Client: The target is a DUF2750 domain-containing protein from Thalassospira: MSDVASEHPNDNRYREFLQEVGKWEGLWGLFHHGWLLHTHEGQTFCPLFATRDAAQRWGASIRTNHVAGAITLVDVIEHLIPDWQSQNIMAGICPTPALGPVLIRPDKLSAYLLGALKAAMTVQFGRKS

The starting nanobody, numbered sequentially along its chain, is: QVQLVESGGGSVQAGGSLRLSCAASGNTDSIDAIGWFRQGPGKEREGVASIFRRLDLPYYTDSVKGRFTISQDNAKNTIYLQMNSLKPEDTAMYFCAGREKPLNLLSGKKEFEYWGRGTQVTVSS

This is the structural model for those sequences.
């Protein structure tokens, strides 16, 4: 797949996203009686963000009434990802007003989030008591 | 609030097996991960294994992978550590510890806050 808009900058955004969400074991979406789904150029995705401010800025740029909402990585893996898989919805990582999201399949995102949880535990095992 | 009680420690020859239990009581629904830590003579306390309770997802430190298995029985609020192929280096006081869910994602702490009193494991050659 030749999505040149997501080659190098998307690798950095996705890596940074995983590092940040792993630190507190949670992430942000846009919520109003359900998590926002956005369709752009025929592709439907759920936007996900590492910070509340990033979610708010992008939400404002598309003029949504959804508000930034936090959700744990455990809840994303257990509850959201299976629904996205069954409905052919992609995860859209860290869109900004200037850049589209890094699109990731739900099963691939699940594997990476599980890895982030394990990495967070490695840090906690190394902490002094 | 949350109490953790270890059992199953003892003395065993190298190559033997022991099964540790950690019985949890109190407000255990607030605990998202339970782990085992150990402290050997003259050493700092180190993590051994943990489990994310909702995902039933285990994590192991490298020195015990393939030899130790962590599991849970949620009906009994008990976490187990099966220790096989024990080595003298595994000799330590073993502690069960619990990590509470954050009350608020922005203010939550990801630390093991509840600790048992420990159970001794001694592996002789």
């Amino acid at each position: 797949m030749s999505d040149v808009a997501s080659e190098h900058p998307n690798d950095n955004r996705y890596r940074e996203f995983l590092q940040e969400v792993g630190k507190w074991e949670g992430l942000w979406g846009l919520f109003h009686h359900g998590w926002l789904l956005h369709t752009h150029e025929g592709q439907t995705f759920c936007p996900l963000f590492a910070t509340r401010d990033a979610a708010q800025r992008w939400g404002a740029s598309i003029r949504t009434n959804h508000v930034a909402g936090a959700i744990t990585l455990v809840d994303v893996i257990e509850h959201l990802i299976p629904d996205w898989q069954s409905q052919n919805i992609m995860a859209g990582i860290c869109p900004t007003p200037a850049l589209g999201p890094v699109l990731i399949r739900p099963d691939k995102l699940s594997a990476y989030l599980l890895g982030a949880l394990k990495a967070a535990m490695t840090v906690q095992f190394g902490r002094k008591s | 609030q949350v109490q953790l009680v270890e059992s199953g420690g003892g003395s065993v020859q190298a190559g033997g097996s022991l099964r540790l239990s950690c019985a949890a009581s109190g407000n255990t629904d607030s605990i998202d991960a339970i782990g085992w830590f150990r402290q050997g003579p003259g050493k700092e306390r180190e993590g051994v294994a943990s489990i994310f309770r909702r995902l039933d997802l285990p994590y192991y430190t490298d020195s015990v992978k393939g030899r130790f298995t962590i599991s849970q029985d949620n009906a009994k609020n008990t976490i187990y550590l099966q220790m096989n192929s024990l080595k003298p280096e595994d000799t330590a006081m073993y502690f069960c510890a619990g990590r509470e869910k954050p009350l608020n994602l922005l203010s939550g702490k990801k630390e093991f806050e509840y600790w048992g009193r420990g159970t001794q494991v001694t592996v002789s050659s």

Consultant: All structures and binding effects here are computed predictions, not experimental findings.

Client: Does L55I + L106D strengthen or weaken the complex?

Consultant: It is predicted to strengthen it, so this mutant becomes the template, the design to beat. In CDR2, I55 keeps leucine's hydrophobic contacts with target V74 and I77, while binder L57 gains target L117. In CDR3, L106 lay against target W28, whereas D106 only grazes W24 and W28. Either substitution could be responsible.

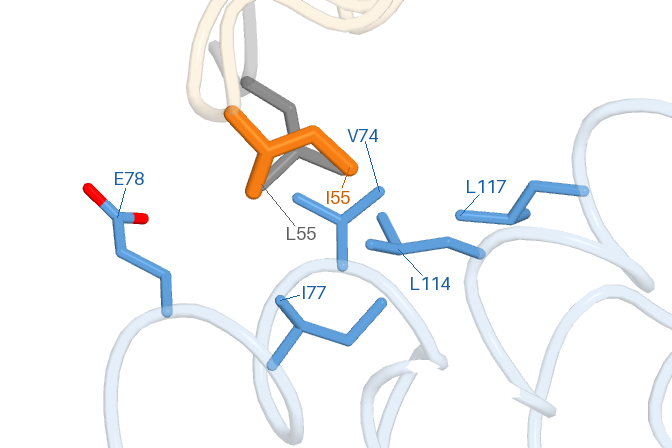
L55I near target V74, I77 and L117, with the old side chain gray, the new one orange and target residues blue. These views use one predicted model apiece and draw its polar contacts as dashes; only those that persist from model to model count as bonds in the text.

Client: Is S50R + L57T a downgrade from the template?

Consultant: Yes, a large predicted downgrade, with no reliable binding position. In the template's CDR2, little S50 sits against target M121 and F125, and L57 covers L114, L117 and K118. Arginine probably crowds that hydrophobic site, while threonine offers less nonpolar surface.

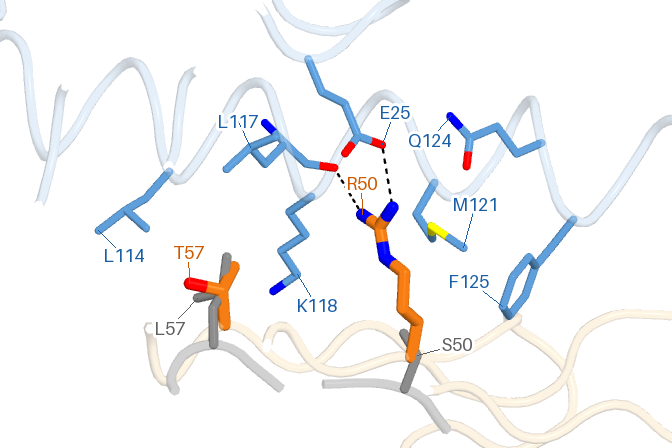
S50R + L57T near target L114, L117, M121 and F125.

Client: Is S50R + I55K bad news for binding?

Consultant: Yes, very bad in the prediction, and again the placement is uncertain. Lysine brings a charge where I55 met the target's nonpolar V74 and I77. S50R is common to both mutants and so suspect, but it never appears alone.

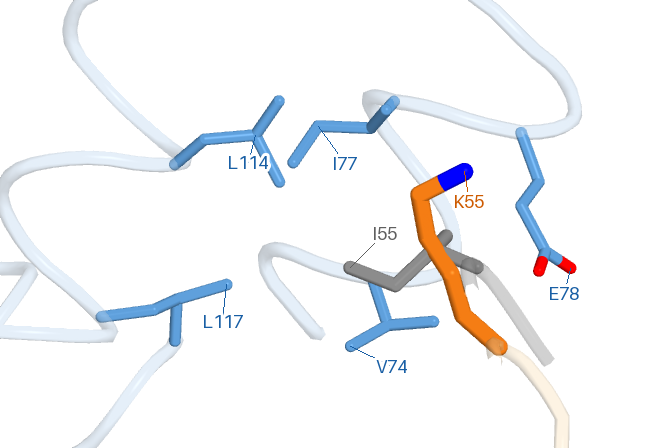
I55K near target V74, I77 and E78.

Client: If S50M + L105Y were built, would it beat the template?

Consultant: Probably not; it is predicted to fall short. M50 reaches the same target residues as serine, M121 and F125. In CDR3, L105 lay along target G26, L27 and A70, but Y105 rests on W28 instead, perhaps because the ring fits poorly in leucine's place.

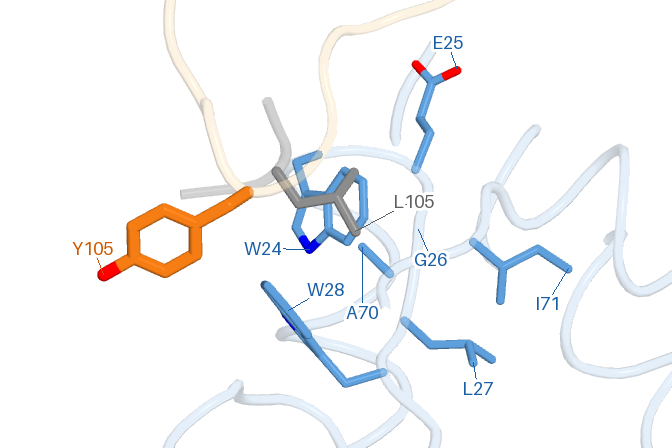
L105Y near target G26, L27, W28 and A70.

Client: Rate D106L + F112Y as positive, negative or null for affinity.

Consultant: Negative, by the prediction. Restoring L106 recovers its contact with target W28, evidently without enough benefit. At CDR3 position 112, tyrosine keeps target M121 and F125 but loses Q124. Its added hydroxyl may be awkward there, though the reversion could also contribute.

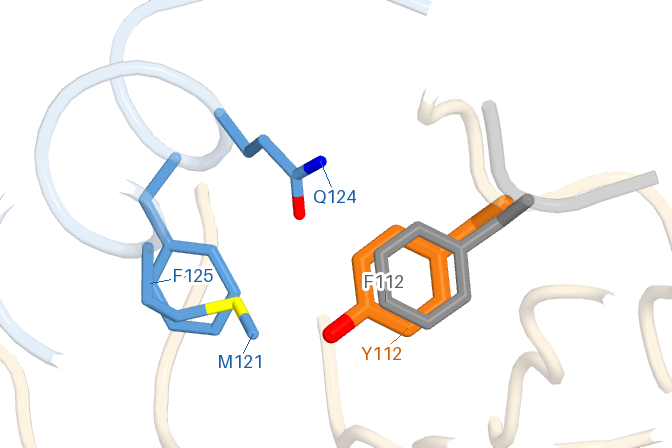
F112Y near target M121, Q124 and F125.

Client: Does S107T + F112L push affinity up or down?

Consultant: Far down, as modelled. S107 in CDR3 only brushed target W24, and threonine makes no lasting contact. L112 keeps target Q124 and F125 but misses M121, and binder Y59 loses F125. I suspect leucine fills this space less well than a flat aromatic ring.

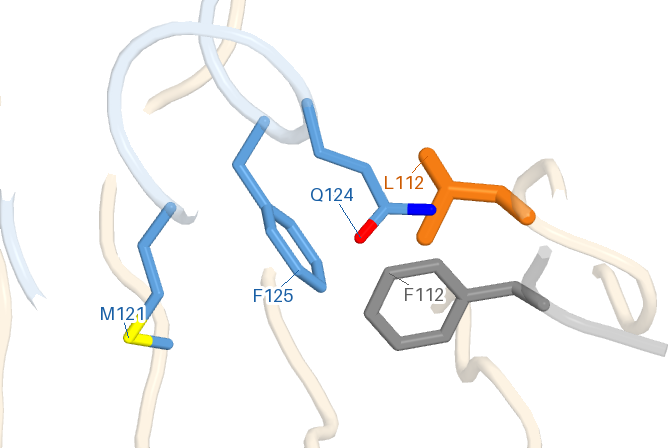
F112L near target M121, Q124 and F125.

Client: Is the complex stronger or weaker with R54Y + L57V?

Consultant: Weaker, in the model. R54 in CDR2 formed salt bridges with target D75 and E78 and a hydrogen bond to H79; neutral tyrosine merely skims V74 and E78. The shorter V57 holds target L114 but loses L117 and K118. Both losses plausibly matter.

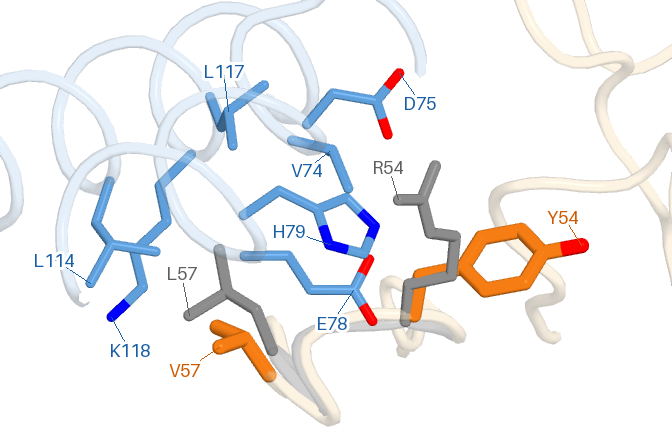
R54Y + L57V near target D75, E78, H79, L114, L117 and K118.

Client: Should L57Y + R99K + S107T + F112I count as a downgrade?

Consultant: Yes, a severe one is predicted, and the binder shifts. Y57 retains only target L114. K99 in CDR3 preserves arginine's salt bridge to target E25 but drops its hydrogen bond to Q124. T107 remains peripheral, and I112 loses all of phenylalanine's steady contacts. Blame cannot be divided among them.

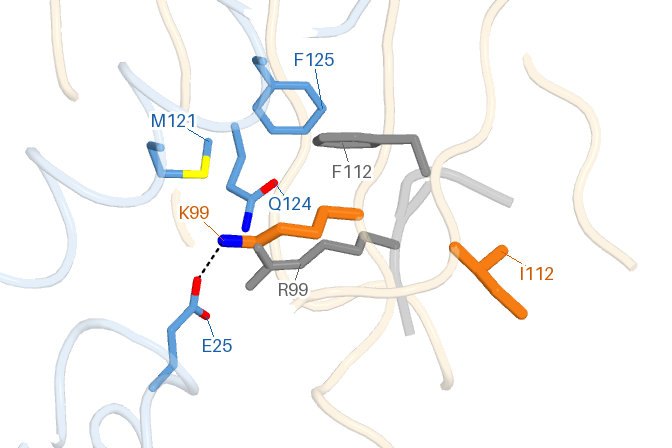
R99K + F112I near target E25, M121, Q124 and F125.

Client: Is I55L + F112Y bad news?

Consultant: Yes, predicted binding falls sharply. L55 touches target V74 and I77 just as isoleucine did, but binder L57 loses target L117, suggesting that the branching at 55 influences its neighbor. Y112 now holds only target Q124, giving up M121 and F125.

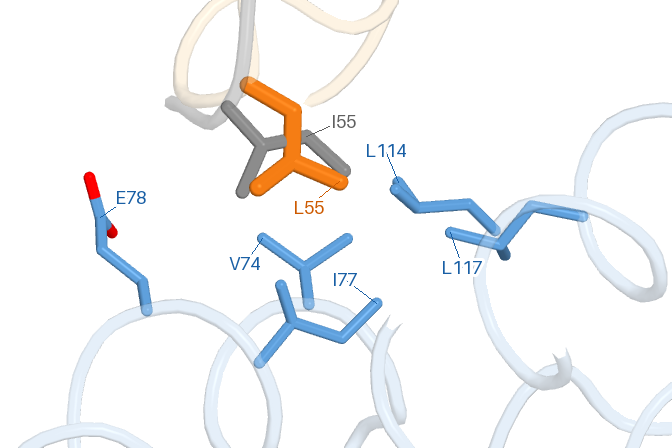
I55L near target V74, I77 and L117.

Client: Would a D32E + A33V mutant outdo the template?

Consultant: Most likely yes, the prediction says, and it becomes the template. In CDR1, E32 still sits near the like-charged target E25, but its longer chain reaches V74. V33 settles against target M121, which alanine scarcely met, and binder F52 also gains V74. Fuller hydrophobic packing is the likely reason, although binder F112 loses M121.

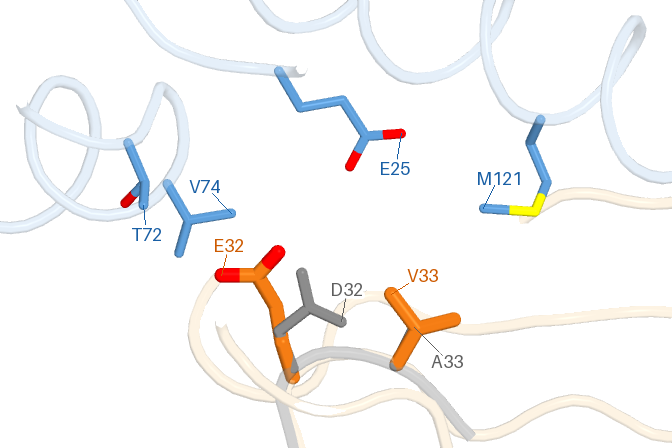
D32E + A33V near target E25, V74 and M121.

Client: How does S107Q + K109P rate for affinity?

Consultant: Null in the prediction, so the template stays. Neither serine nor glutamine at 107 engages the target steadily. P109 meets target W24 and E25, which K109 did not, but neighboring K110 loses E25 and its hydrogen bond to the target's K23 backbone. These CDR3 changes may cancel.

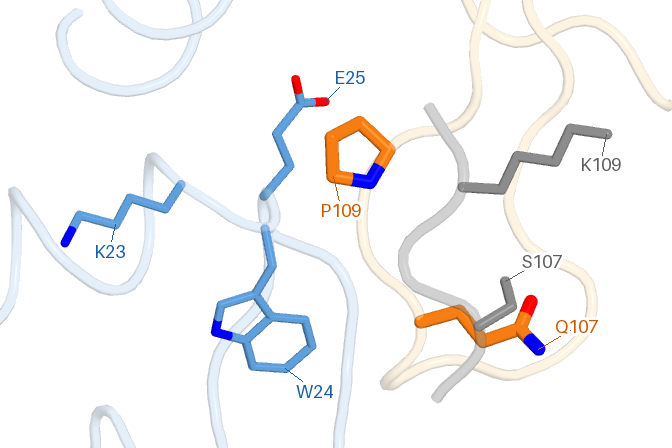
K109P + S107Q near target K23, W24 and E25, with the old binder laid onto the new pose.

Client: Which way does Y59F + R99K move affinity?

Consultant: Down, as computed. In CDR2, F59 keeps target M121, T122 and F125 and adds K118, but lacks the hydroxyl that hydrogen-bonded to T122. K99 keeps both of arginine's links, to target E25 and Q124. The missing hydroxyl is the clearer suspect, though lysine is not cleared.

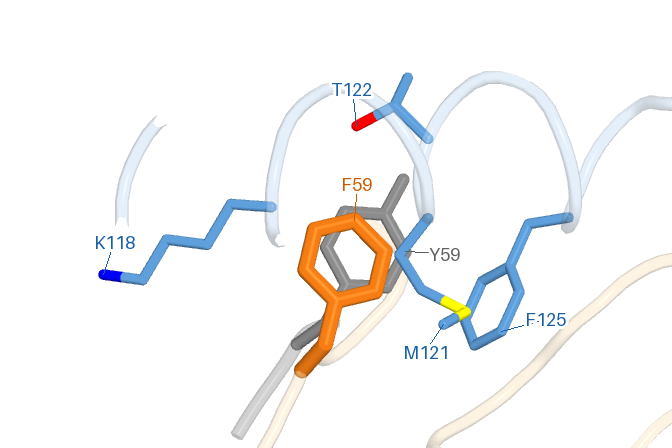
Y59F near target K118, M121, T122 and F125.

Client: Does F52M + L105N strengthen or weaken the complex?

Consultant: It weakens it in the model. M52 in CDR2 touches the same target V74, L117 and M121, though a flexible chain may fill the space less well than a ring. N105 keeps target W24 and trades A70 for a hydrogen bond to W28, which may not repay the lost hydrophobic contact.

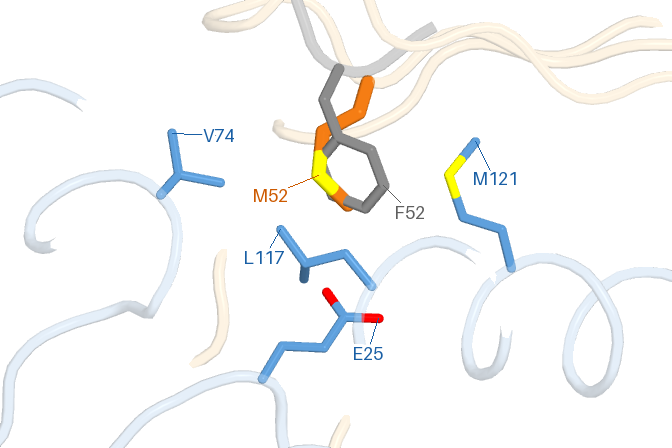
F52M near target V74, L117 and M121.

Client: Is S50T + D106M + E111L + F112V a step down from the template?

Consultant: Yes, a predicted downgrade, with the binder displaced. T50 keeps target F125 but loses M121. M106 gains target W24 and W28, where aspartate had no stable contact. L111 gives up a faint touch on target Q124, and V112 loses Q124 and F125. Removing the ring at 112 may again outweigh gains elsewhere.

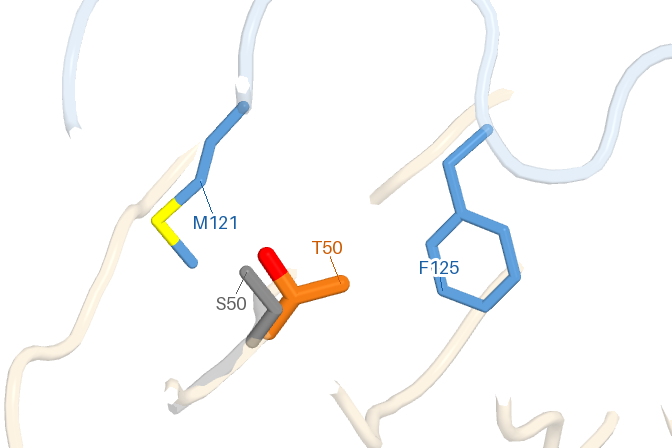
S50T near target M121 and F125.

Client: Is L57F + P102I + G108P + K109P bad news for binding?

Consultant: No, it is predicted to be good news, and this becomes the template. F57 keeps target L114 and K118 but loses L117. In CDR3, I102 adds target E25 to proline's contact with T72. P108 and P109 replace residues with no steady contact: both lie against target W24, and P109 also meets E25. Prolines stack well on tryptophan and may stiffen the loop. K109P brought no gain alongside S107Q, so it may not suffice alone.

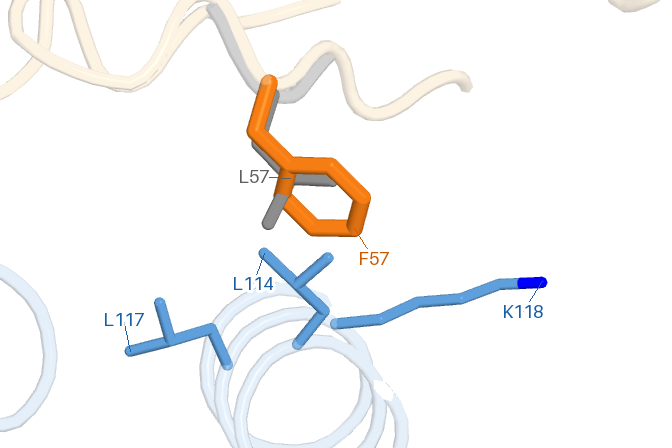
L57F near target L114, L117 and K118.

Client: If built, would E32H + R54G + S107I + F112Y beat the template?

Consultant: Probably not; it is predicted to fall far short, with no trustworthy docked position. In the template, E32 touches target V74, S107 skims W24, and F112 meets M121, Q124 and F125. Glycine cannot make R54's salt bridges to target D75 and E78, a plausible cause, though the other substitutions may contribute.

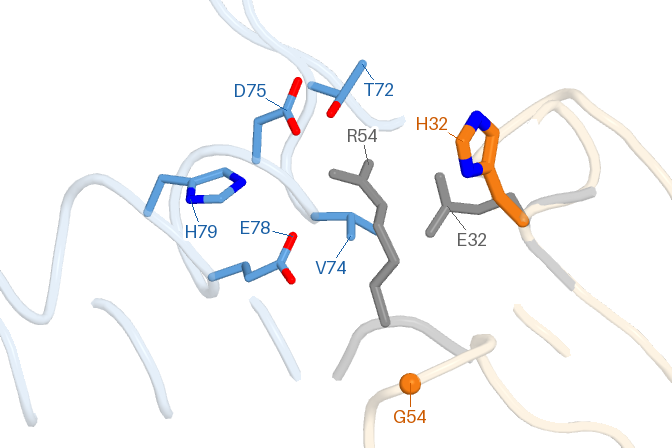
R54G + E32H near target V74, D75 and E78, with the mutant laid onto the template's pose.

Client: Rate R99L + E111H for affinity.

Consultant: Strongly negative, by the prediction. Leucine forfeits R99's salt bridge to target E25 and hydrogen bond to Q124, and hardly reaches M121. H111 exchanges glutamate's hydrogen bond to target Q124 for one to R127. Leaving E25 without its positive partner is probably costly.

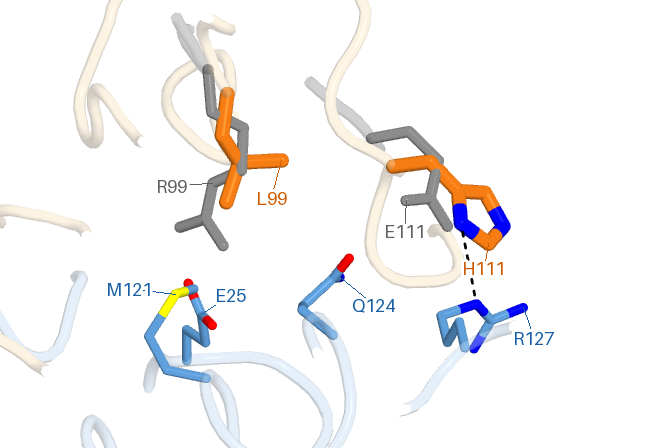
E111H + R99L near target E25, M121, Q124 and R127.

Client: Which design is best overall?

Consultant: The one carrying D32E + A33V + L55I + L57F + P102I + L106D + G108P + K109P. It is predicted to bind far better than the start, with a confidently modelled interface.

Its sequence is: QVQLVESGGGSVQAGGSLRLSCAASGNTDSIEVIGWFRQGPGKEREGVASIFRRIDFPYYTDSVKGRFTISQDNAKNTIYLQMNSLKPEDTAMYFCAGREKILNLDSPPKEFEYWGRGTQVTVSS

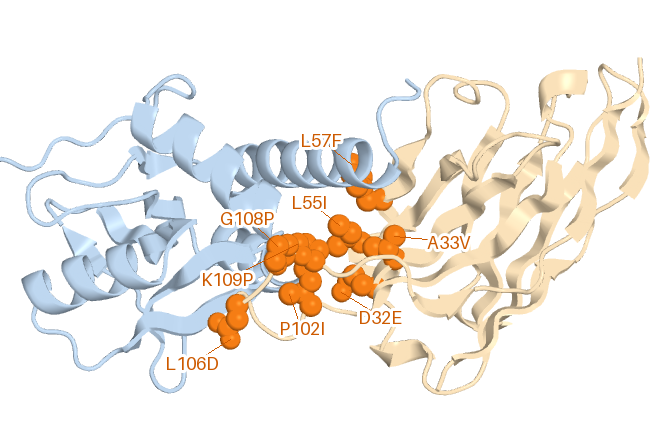
The whole final complex, with the target pale blue, the binder pale orange and side chains that differ from the start as orange spheres.

Client: What does this target want from a binder?

Consultant: The predictions favor close hydrophobic packing on its helices, supported by charged and polar anchors. Around target M121 and F125, they favor binder V33, framework F37, a small S50, and phenylalanines at 52 and 112. Binder E32 and I55 cover target V74, with I55 also reaching I77, while leucine or phenylalanine at 57 covers L114 and K118. In CDR3, I102 suits target T72, L105 suits the strands around G26 and A70, and prolines at 108 and 109 suit W24.

The favored anchors are binder R54 for target D75 and E78, R99 for E25 and Q124, and the Y59 hydroxyl for T122.

Since substitutions came in groups, individual preferences are inferences. Still, the predictions argue against removing those anchors, enlarging 50, putting a charge at 55, shortening 57, or replacing L105 or F112, even with something as similar as tyrosine for phenylalanine.